# Shaping a minibinder against a viral phosphoheptose isomerase

The target, phosphoheptose isomerase from Organic Lake phycodnavirus 2 (possibly one domain of it): MIYYIDIDGTICYTKGSDYDNSKPDLKKIKQVNELYDKGHEIHYWTSRGGMSGKDWYLFTIAQLNEWGCKFTSIKLGKPVYDKWVDDKAINEKDFFNG

The starting 93-residue minibinder: GMIYYYRVTIEQKEPDKSLAPENLNFAYYVIKRIKEYVREISVEIGQTSISMEIETTLSKEEVEKIFEEIVSNGPMADKVEFKVEYLRERPAQ

Co-folded model of the target and the binder:
């Protein structure tokens, strides 16, 4: 399968836009890595840096590497939104608790 | 003046997914150096490719010269090629 996976609030806890202090959820990261190892496509997609004026792109790349994330791609420049409505969307709680 | 949008794609000449760590390191190298010339609207870093949409006041030819210099001096210079494609433009105001 092809998965597009958010970062903040999904594989880590981030308070607001305090990306320097994001706390990785290593159990969730391990679950995603297992999907990757099984041959699924894992695309991390983030809206970090969209509105802040601070360059979070290089920091995010380094942070995912540090956390040991395996992925097919990292996508930056996701639109900033409050709610995402889509027929193929799944809430992170349902995805990881399954 | 005008603000231009381009798609820049950097791809391995002979795709090799085992070079994904080197490709990620190369993407870091490119992004770090291109920041003073352009604003990245989106970036995708794959296992064998780097694709970005950029916003700039520079012409396509000027962007090509900058990327040629950056790519040719980087750690994967002999393994990659790039292209710049015009997407759209808008007035600066």
């Amino acid at each position: 399968m092809i998965y597009y996976i958010d970062i903040d609030g999904t594989i880590c806890y981030t308070k607001g836009s305090d990306y320097d202090n994001s706390k990785p959820d290593l159990k969730k990261i391990k679950q995603v890595n297992e999907l990757y190892d099984k041959g699924h496509e894992i695309h991390y997609w983030t809206s970090r840096g969209g509105m802040s004026g601070k360059d979070w792109y290089l920091f995010t790349i380094a942070q995912l590497n540090e956390w040991g994330c395996k992925f097919t791609s990292i996508k930056l420049g996701k639109p900033v939104y409050d709610k995402w409505v889509d027929d193929k969307a799944i809430n992170e709680k349902d995805f990881f608790n399954g | 003046g005008m603000i231009y949008y381009y798609r820049v794609t950097i791809e391995q000449k002979e795709p090799d997914k085992s070079l994904a760590p080197e490709n990620l390191n190369f993407a870091y190298y490119v992004i770090k150096r291109i920041k003073e010339y352009v604003r990245e609207i989106s970036v995708e870093i794959g296992q064998t490719s780097i694709s970005m949409e950029i916003e700039t006041t520079l012409s396509k030819e000027e962007v090509e010269k900058i990327f040629e210099e950056i790519v040719s001096n980087g750690p994967m210079a002999d393994k990659v090629e790039f292209k710049v494609e015009y997407l759209r433009e808008r007035p600066a105001q």

The target's site combined a helical face (Tyr57, Leu58, Ile61, Ala62, Asn65) with an extended stretch from Phe71 to Gly77, flanked by Tyr36 and Asp55. The binder's first helix lay against that face, while its second strand and adjoining loops ran along the stretch. Every structure and outcome here was computed, and none was measured. Each design was built on, and compared with, the best one so far, called the template.

## 1. K35M, I41L and E44L

With K35M, I41L and E44L together, the binder was predicted to underperform the template. Binder Lys35 and Glu44 had formed salt bridges with target Asp55 and Lys75, whereas Ile41 had only grazed the surface. No reliable pose emerged. Losing both charge pairs was a plausible cause, but no swap was tested alone.

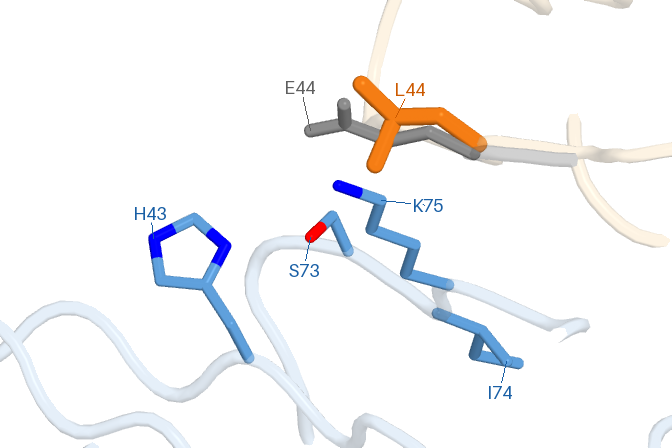
E44L beside target Ser73, Ile74 and Lys75, with the old side chain gray, the new one orange and target residues blue. The close-ups each come from a single predicted structure, whose polar contacts are dashed; the description keeps to bonds found in a majority of the models.

## 2. N25L

Had N25L been adopted, the target would have been held more weakly, according to the prediction. Asn25, in the binder's first helix, had no stable contact with the target, so the contacts did not explain why leucine left the placement uncertain.

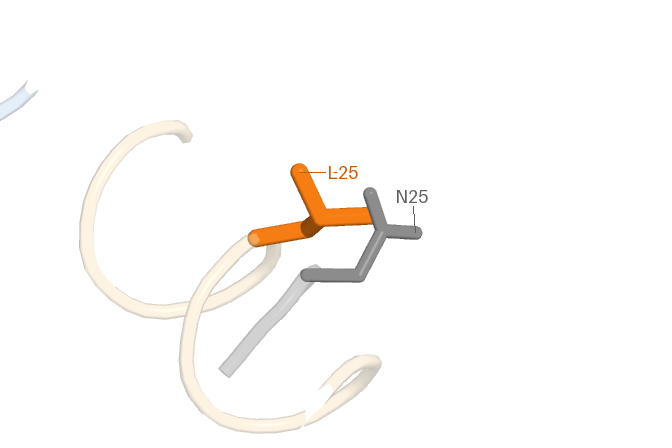
N25L, with no target residue near enough to draw.

## 3. I31L, G46T and Q47E

Once I31L, G46T and Q47E were introduced, the predicted interaction strengthened greatly, and this design became the template. Binder Leu31 kept isoleucine's contact with target Leu58, and Thr46 rested against Ser73, which glycine had only brushed. Glu47 retained the hydrogen bond to target Tyr36 and added a backbone one with Thr72. Binder Leu24 and Tyr28 also reached target Ile74 and Ile61, respectively. This design alone could not divide the credit among the swaps.

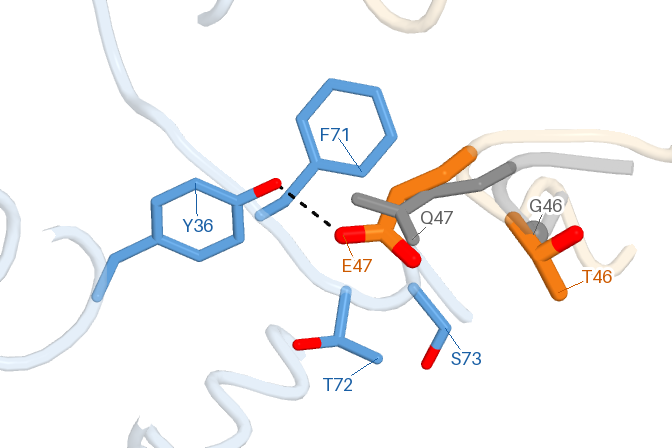
Q47E and G46T near target Tyr36, Phe71, Thr72 and Ser73.

## 4. Y28F

Under Y28F, the modelled interaction was strongly disfavoured. Tyr28, in the binder's first helix, had covered target Leu58, Ile61 and Ala62, and phenylalanine lost Ile61. The hydroxyl may have helped position the ring, although no hydrogen bond to the target was evident.

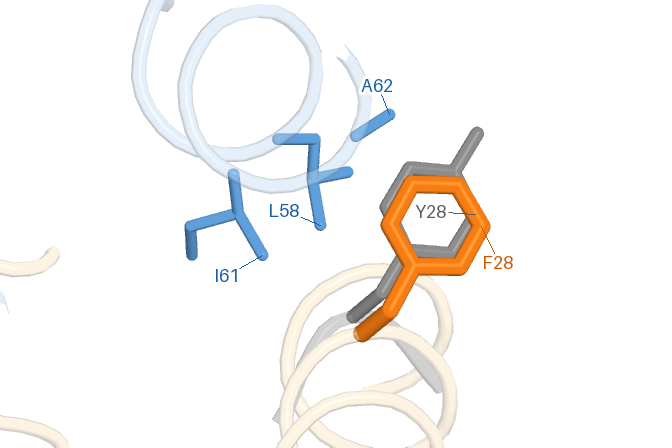
Y28F against target Leu58, Ile61 and Ala62.

## 5. I41E

The I41E binder was predicted to outperform the template, and replaced it. In the binder's loop, Ile41 had skimmed target Tyr57, while Glu41 made a backbone hydrogen bond with Gly77. Binder Leu31 and Val38 now met target Tyr57, and Glu40 met Gly49. Since the new bond involved only main-chain atoms, glutamate probably helped by changing how the loop sat.

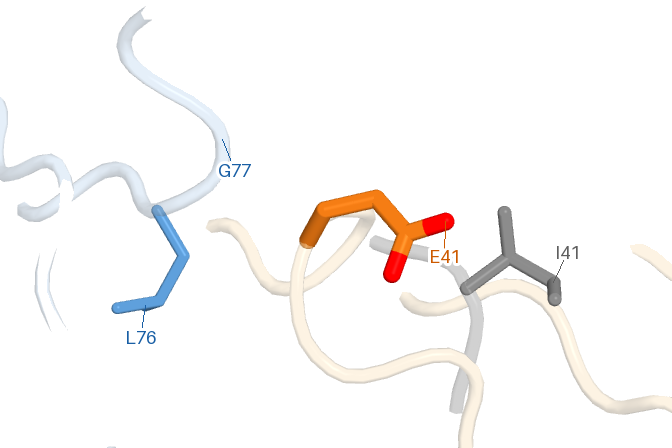
I41E near target Leu76 and Gly77, with the old binder laid onto the new pose.

## 6. K32E

With K32E, the target was expected to be held about as tightly, and the template stayed. Both side chains leaned on target Leu58 from the binder's helix, and binder Lys35 gained some packing with Asp55. Tolerance of a charge reversal suggested that the contact relied on the carbon stem both residues share.

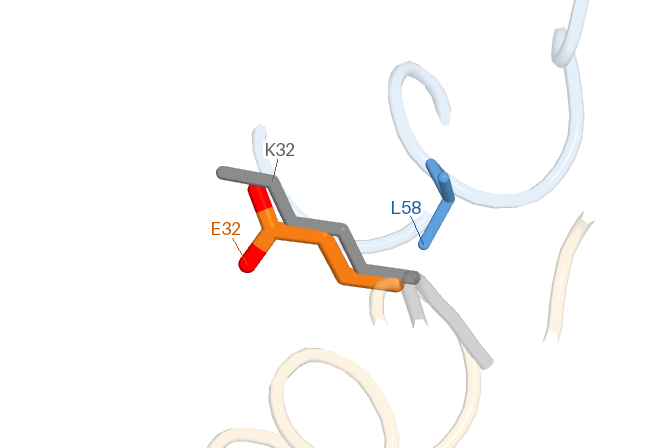
K32E beside target Leu58.

## 7. E41K

Once E41K was introduced, the computed interaction weakened. Lysine lost the backbone bond to target Gly77 and made no lasting contact. The packing that binder Leu31, Val38 and Glu40 had gained in design 5 vanished too, supporting the idea that glutamate helped seat the whole loop.

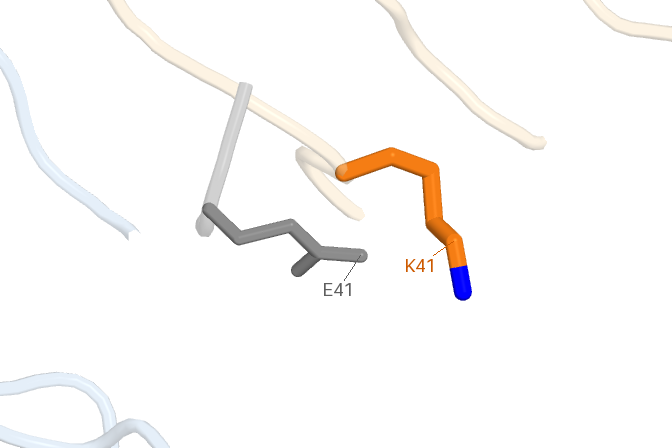
E41K, with the old binder laid onto the new pose and no target residue near enough to draw.

## 8. E47Q

Under E47Q, interaction with the target was predicted to be disfavoured. Glutamine in this binder loop kept the same hydrogen bonds to target Tyr36 and Thr72, so the contacts did not explain the drop. This reversal isolated one swap from design 3 and suggested that the carboxylate mattered, perhaps as a better acceptor for the tyrosine hydroxyl.

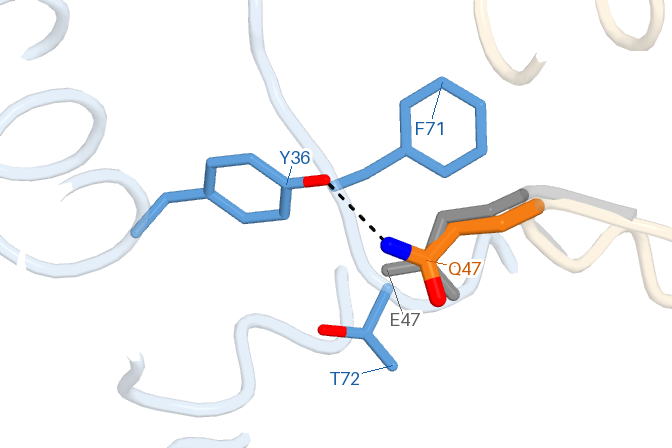
E47Q near target Tyr36, Phe71 and Thr72.

## 9. L24F

The L24F binder fell far short of the template in the prediction. Leu24, in the binder's helix, had nestled among target Ile61, Asn65, Phe71 and Ile74. Phenylalanine gave no dependable pose, probably because its rigid ring did not fit this mostly hydrophobic pocket.

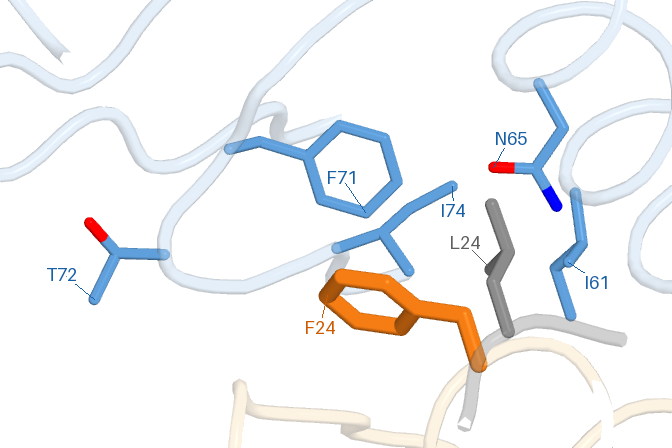
L24F among target Ile61, Asn65, Phe71, Thr72 and Ile74.

## 10. L24F, Y28L and E47R

With L24F, Y28L and E47R combined, the target was expected to be held far more weakly. These swaps altered the binder's pocket residue, its cover over target Leu58, Ile61 and Ala62, and its partner for Tyr36. The complex could not be modelled with confidence. L24F had done as much alone, so little could be learned about the other two.

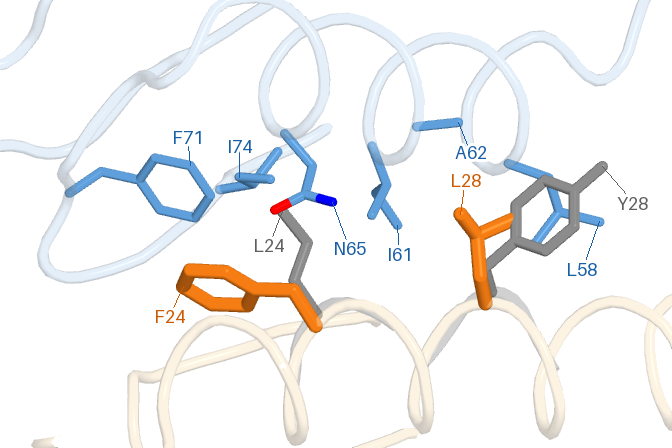
L24F and Y28L against target Leu58, Ile61, Ala62, Asn65, Phe71 and Ile74.

## 11. L24V

Once L24V was introduced, the predicted interaction weakened sharply, and no clear binding arrangement remained. Valine was hydrophobic but shorter than the binder's leucine, and probably could not span the pocket between target Ile61 and Phe71.

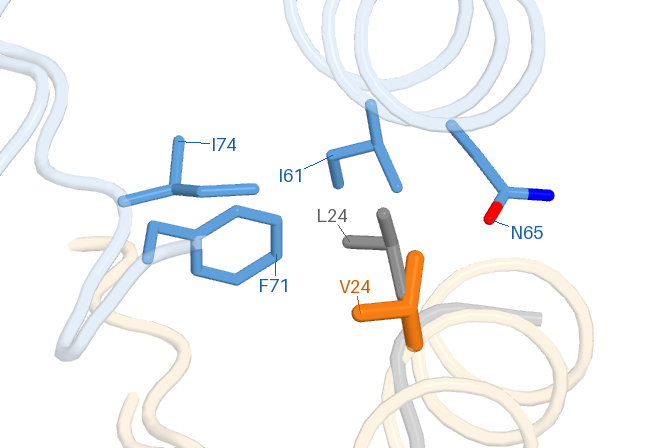
L24V among target Ile61, Asn65, Phe71 and Ile74.

## 12. V38I

Under V38I, the computed interaction was heavily disfavoured. Both residues touched target Tyr57 from the binder's loop. Binder Lys35 and Thr46 picked up contacts with target Leu58 and Ser73, but Leu24 lost Ile74. The extra carbon may have nudged the binder and loosened its fit in the pocket.

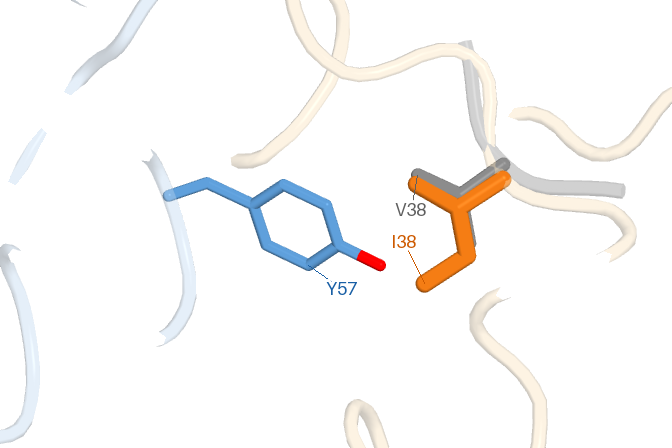
V38I beside target Tyr57.

## 13. K32I

The K32I binder was predicted to underperform the template by a wide margin. Isoleucine still touched target Leu58, as did binder Leu31 and Lys35 now, but the salt bridge from binder Glu44 to target Lys75 disappeared. Since lysine and glutamate had both served, a branched, nonpolar side chain may have suited this helix position poorly.

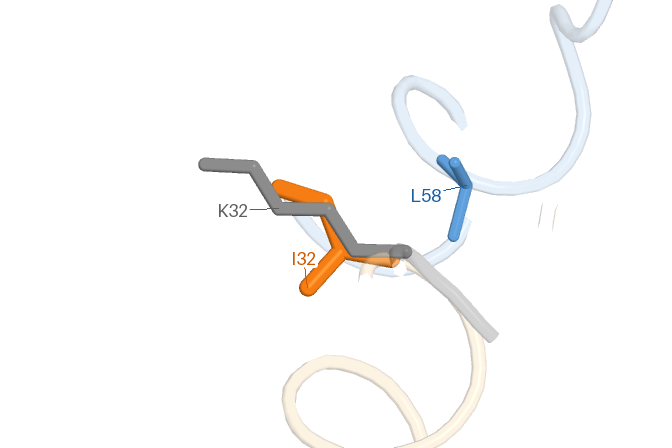
K32I beside target Leu58.

## 14. E41N, V43W and E47Y

Had E41N, V43W and E47Y been adopted, the predicted hold on the target would have been far weaker. The three original binder residues had made backbone hydrogen bonds with target Gly77, Leu76 and Thr72, respectively, and the new design found no trustworthy pose. Bulky rings may have obstructed this pairing, though no single swap could be blamed.

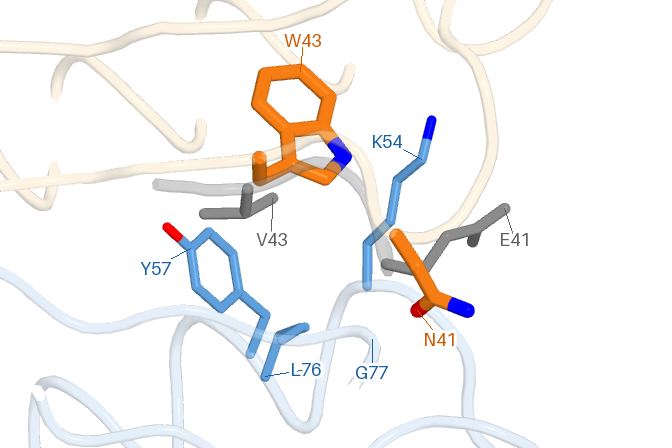
V43W and E41N near target Lys54, Tyr57, Leu76 and Gly77.

## 15. L24N

Once L24N was introduced, the modelled interaction weakened greatly, leaving the binder's position unresolved. Asparagine resembled leucine in shape but offered a polar amide to target Ile61, Phe71 and Ile74. Together with phenylalanine and valine, it suggested that the pocket required both the right size and nonpolar character.

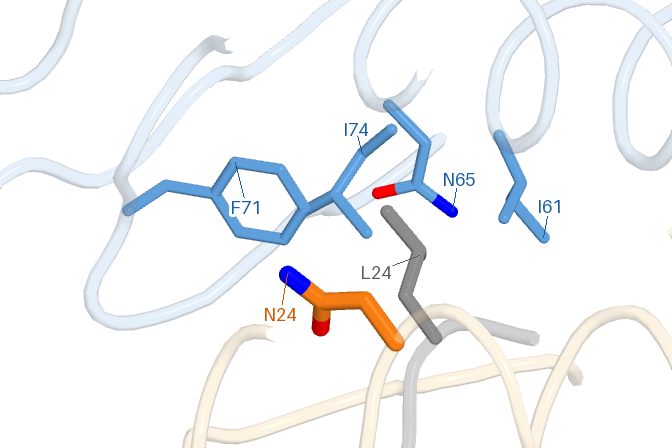
L24N among target Ile61, Asn65, Phe71 and Ile74.

## 16. E40R

Under E40R, the predicted interaction was essentially unaffected, and the template was kept. This binder loop position stayed against target Tyr57 and traded Gly49 for Gly53, apparently accepting either charge. The salt bridge from binder Glu44 to target Lys75 was lost here too, so its loss alone was unlikely to explain design 13.

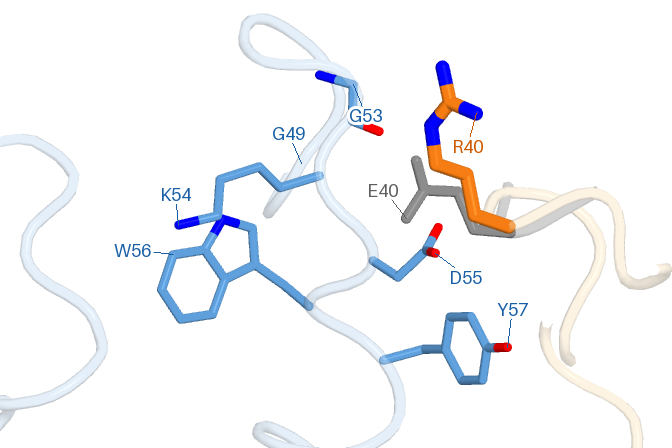
E40R near target Gly49, Gly53, Lys54, Asp55, Trp56 and Tyr57.

## 17. V43I

The V43I binder was predicted to outperform the template and took its place. Isoleucine preserved valine's packing and backbone hydrogen bond with target Leu76 while also reaching Tyr57, and binder Lys35 gained contact with Leu58. The added carbon probably filled spare room between the target's Tyr57 and Leu76.

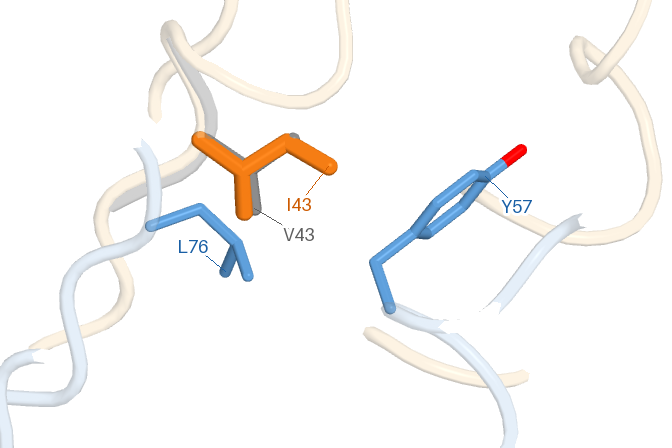
V43I beside target Tyr57 and Leu76.

## 18. I43E

With I43E, the target was expected to be held much more weakly. Binder Ile43 had bridged target Tyr57 and Leu76, whereas glutamate yielded no convincing pose. Burying a charge against these hydrophobic side chains was probably costly.

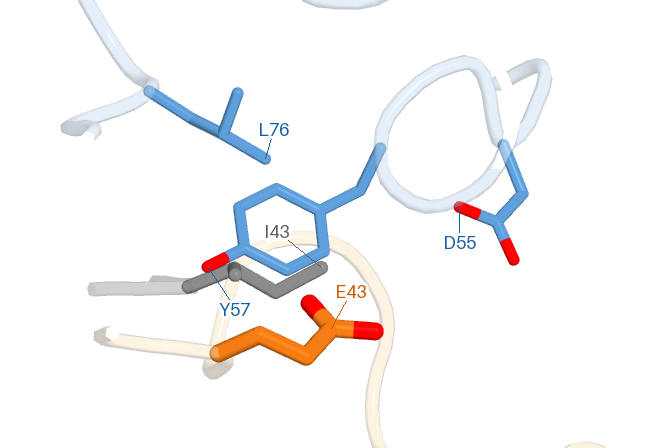
I43E near target Asp55, Tyr57 and Leu76.

## The resulting binder

Design 17 was the best overall. It carried I31L, I41E, V43I, G46T and Q47E, and its predicted binding far exceeded that of the start, with a confidently modelled interface.

Its sequence: GMIYYYRVTIEQKEPDKSLAPENLNFAYYVLKRIKEYVREESIEITETSISMEIETTLSKEEVEKIFEEIVSNGPMADKVEFKVEYLRERPAQ

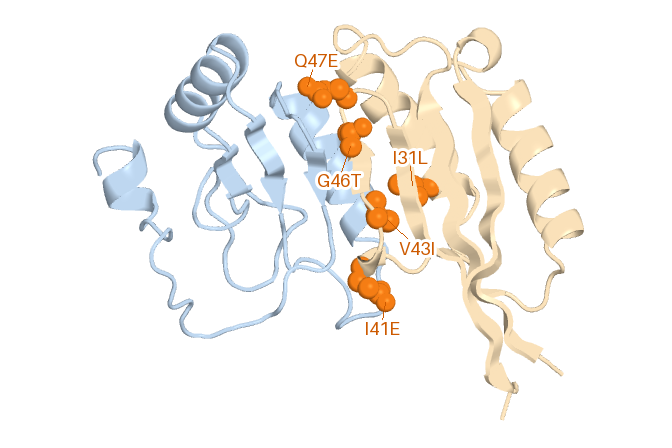
The final complex, with the target pale blue, the binder pale orange and side chains that differ from the start as orange spheres.

## What this target wants

The predictions favoured a closely fitted hydrophobic centre. The binder's helix needed leucine at position 24 for the pocket formed by target Ile61, Asn65, Phe71 and Ile74, and tyrosine at 28 over Leu58, Ile61 and Ala62. Binder Leu31, Val38 and Ile43 gathered around target Tyr57.

Along the target's extended stretch, the favoured binder paired its backbone at positions 43, 45 and 47 with Leu76, Ile74 and Thr72. Glutamate was preferred at 47, facing target Tyr36, and at 41, where it seemed to seat the loop. Binder Lys35 and Glu44 supplied salt bridges, though neither was tested alone, and positions 32 and 40 accepted long side chains of either charge.

The predictions argued against larger, smaller or polar replacements for binder Leu24, removing the hydroxyl of Tyr28, leucine at 25, isoleucine at 32 or 38, lysine at 41 and a negative charge at 43. Fit had to be judged site by site: the same valine-to-isoleucine swap was favoured at 43 and strongly disfavoured at 38.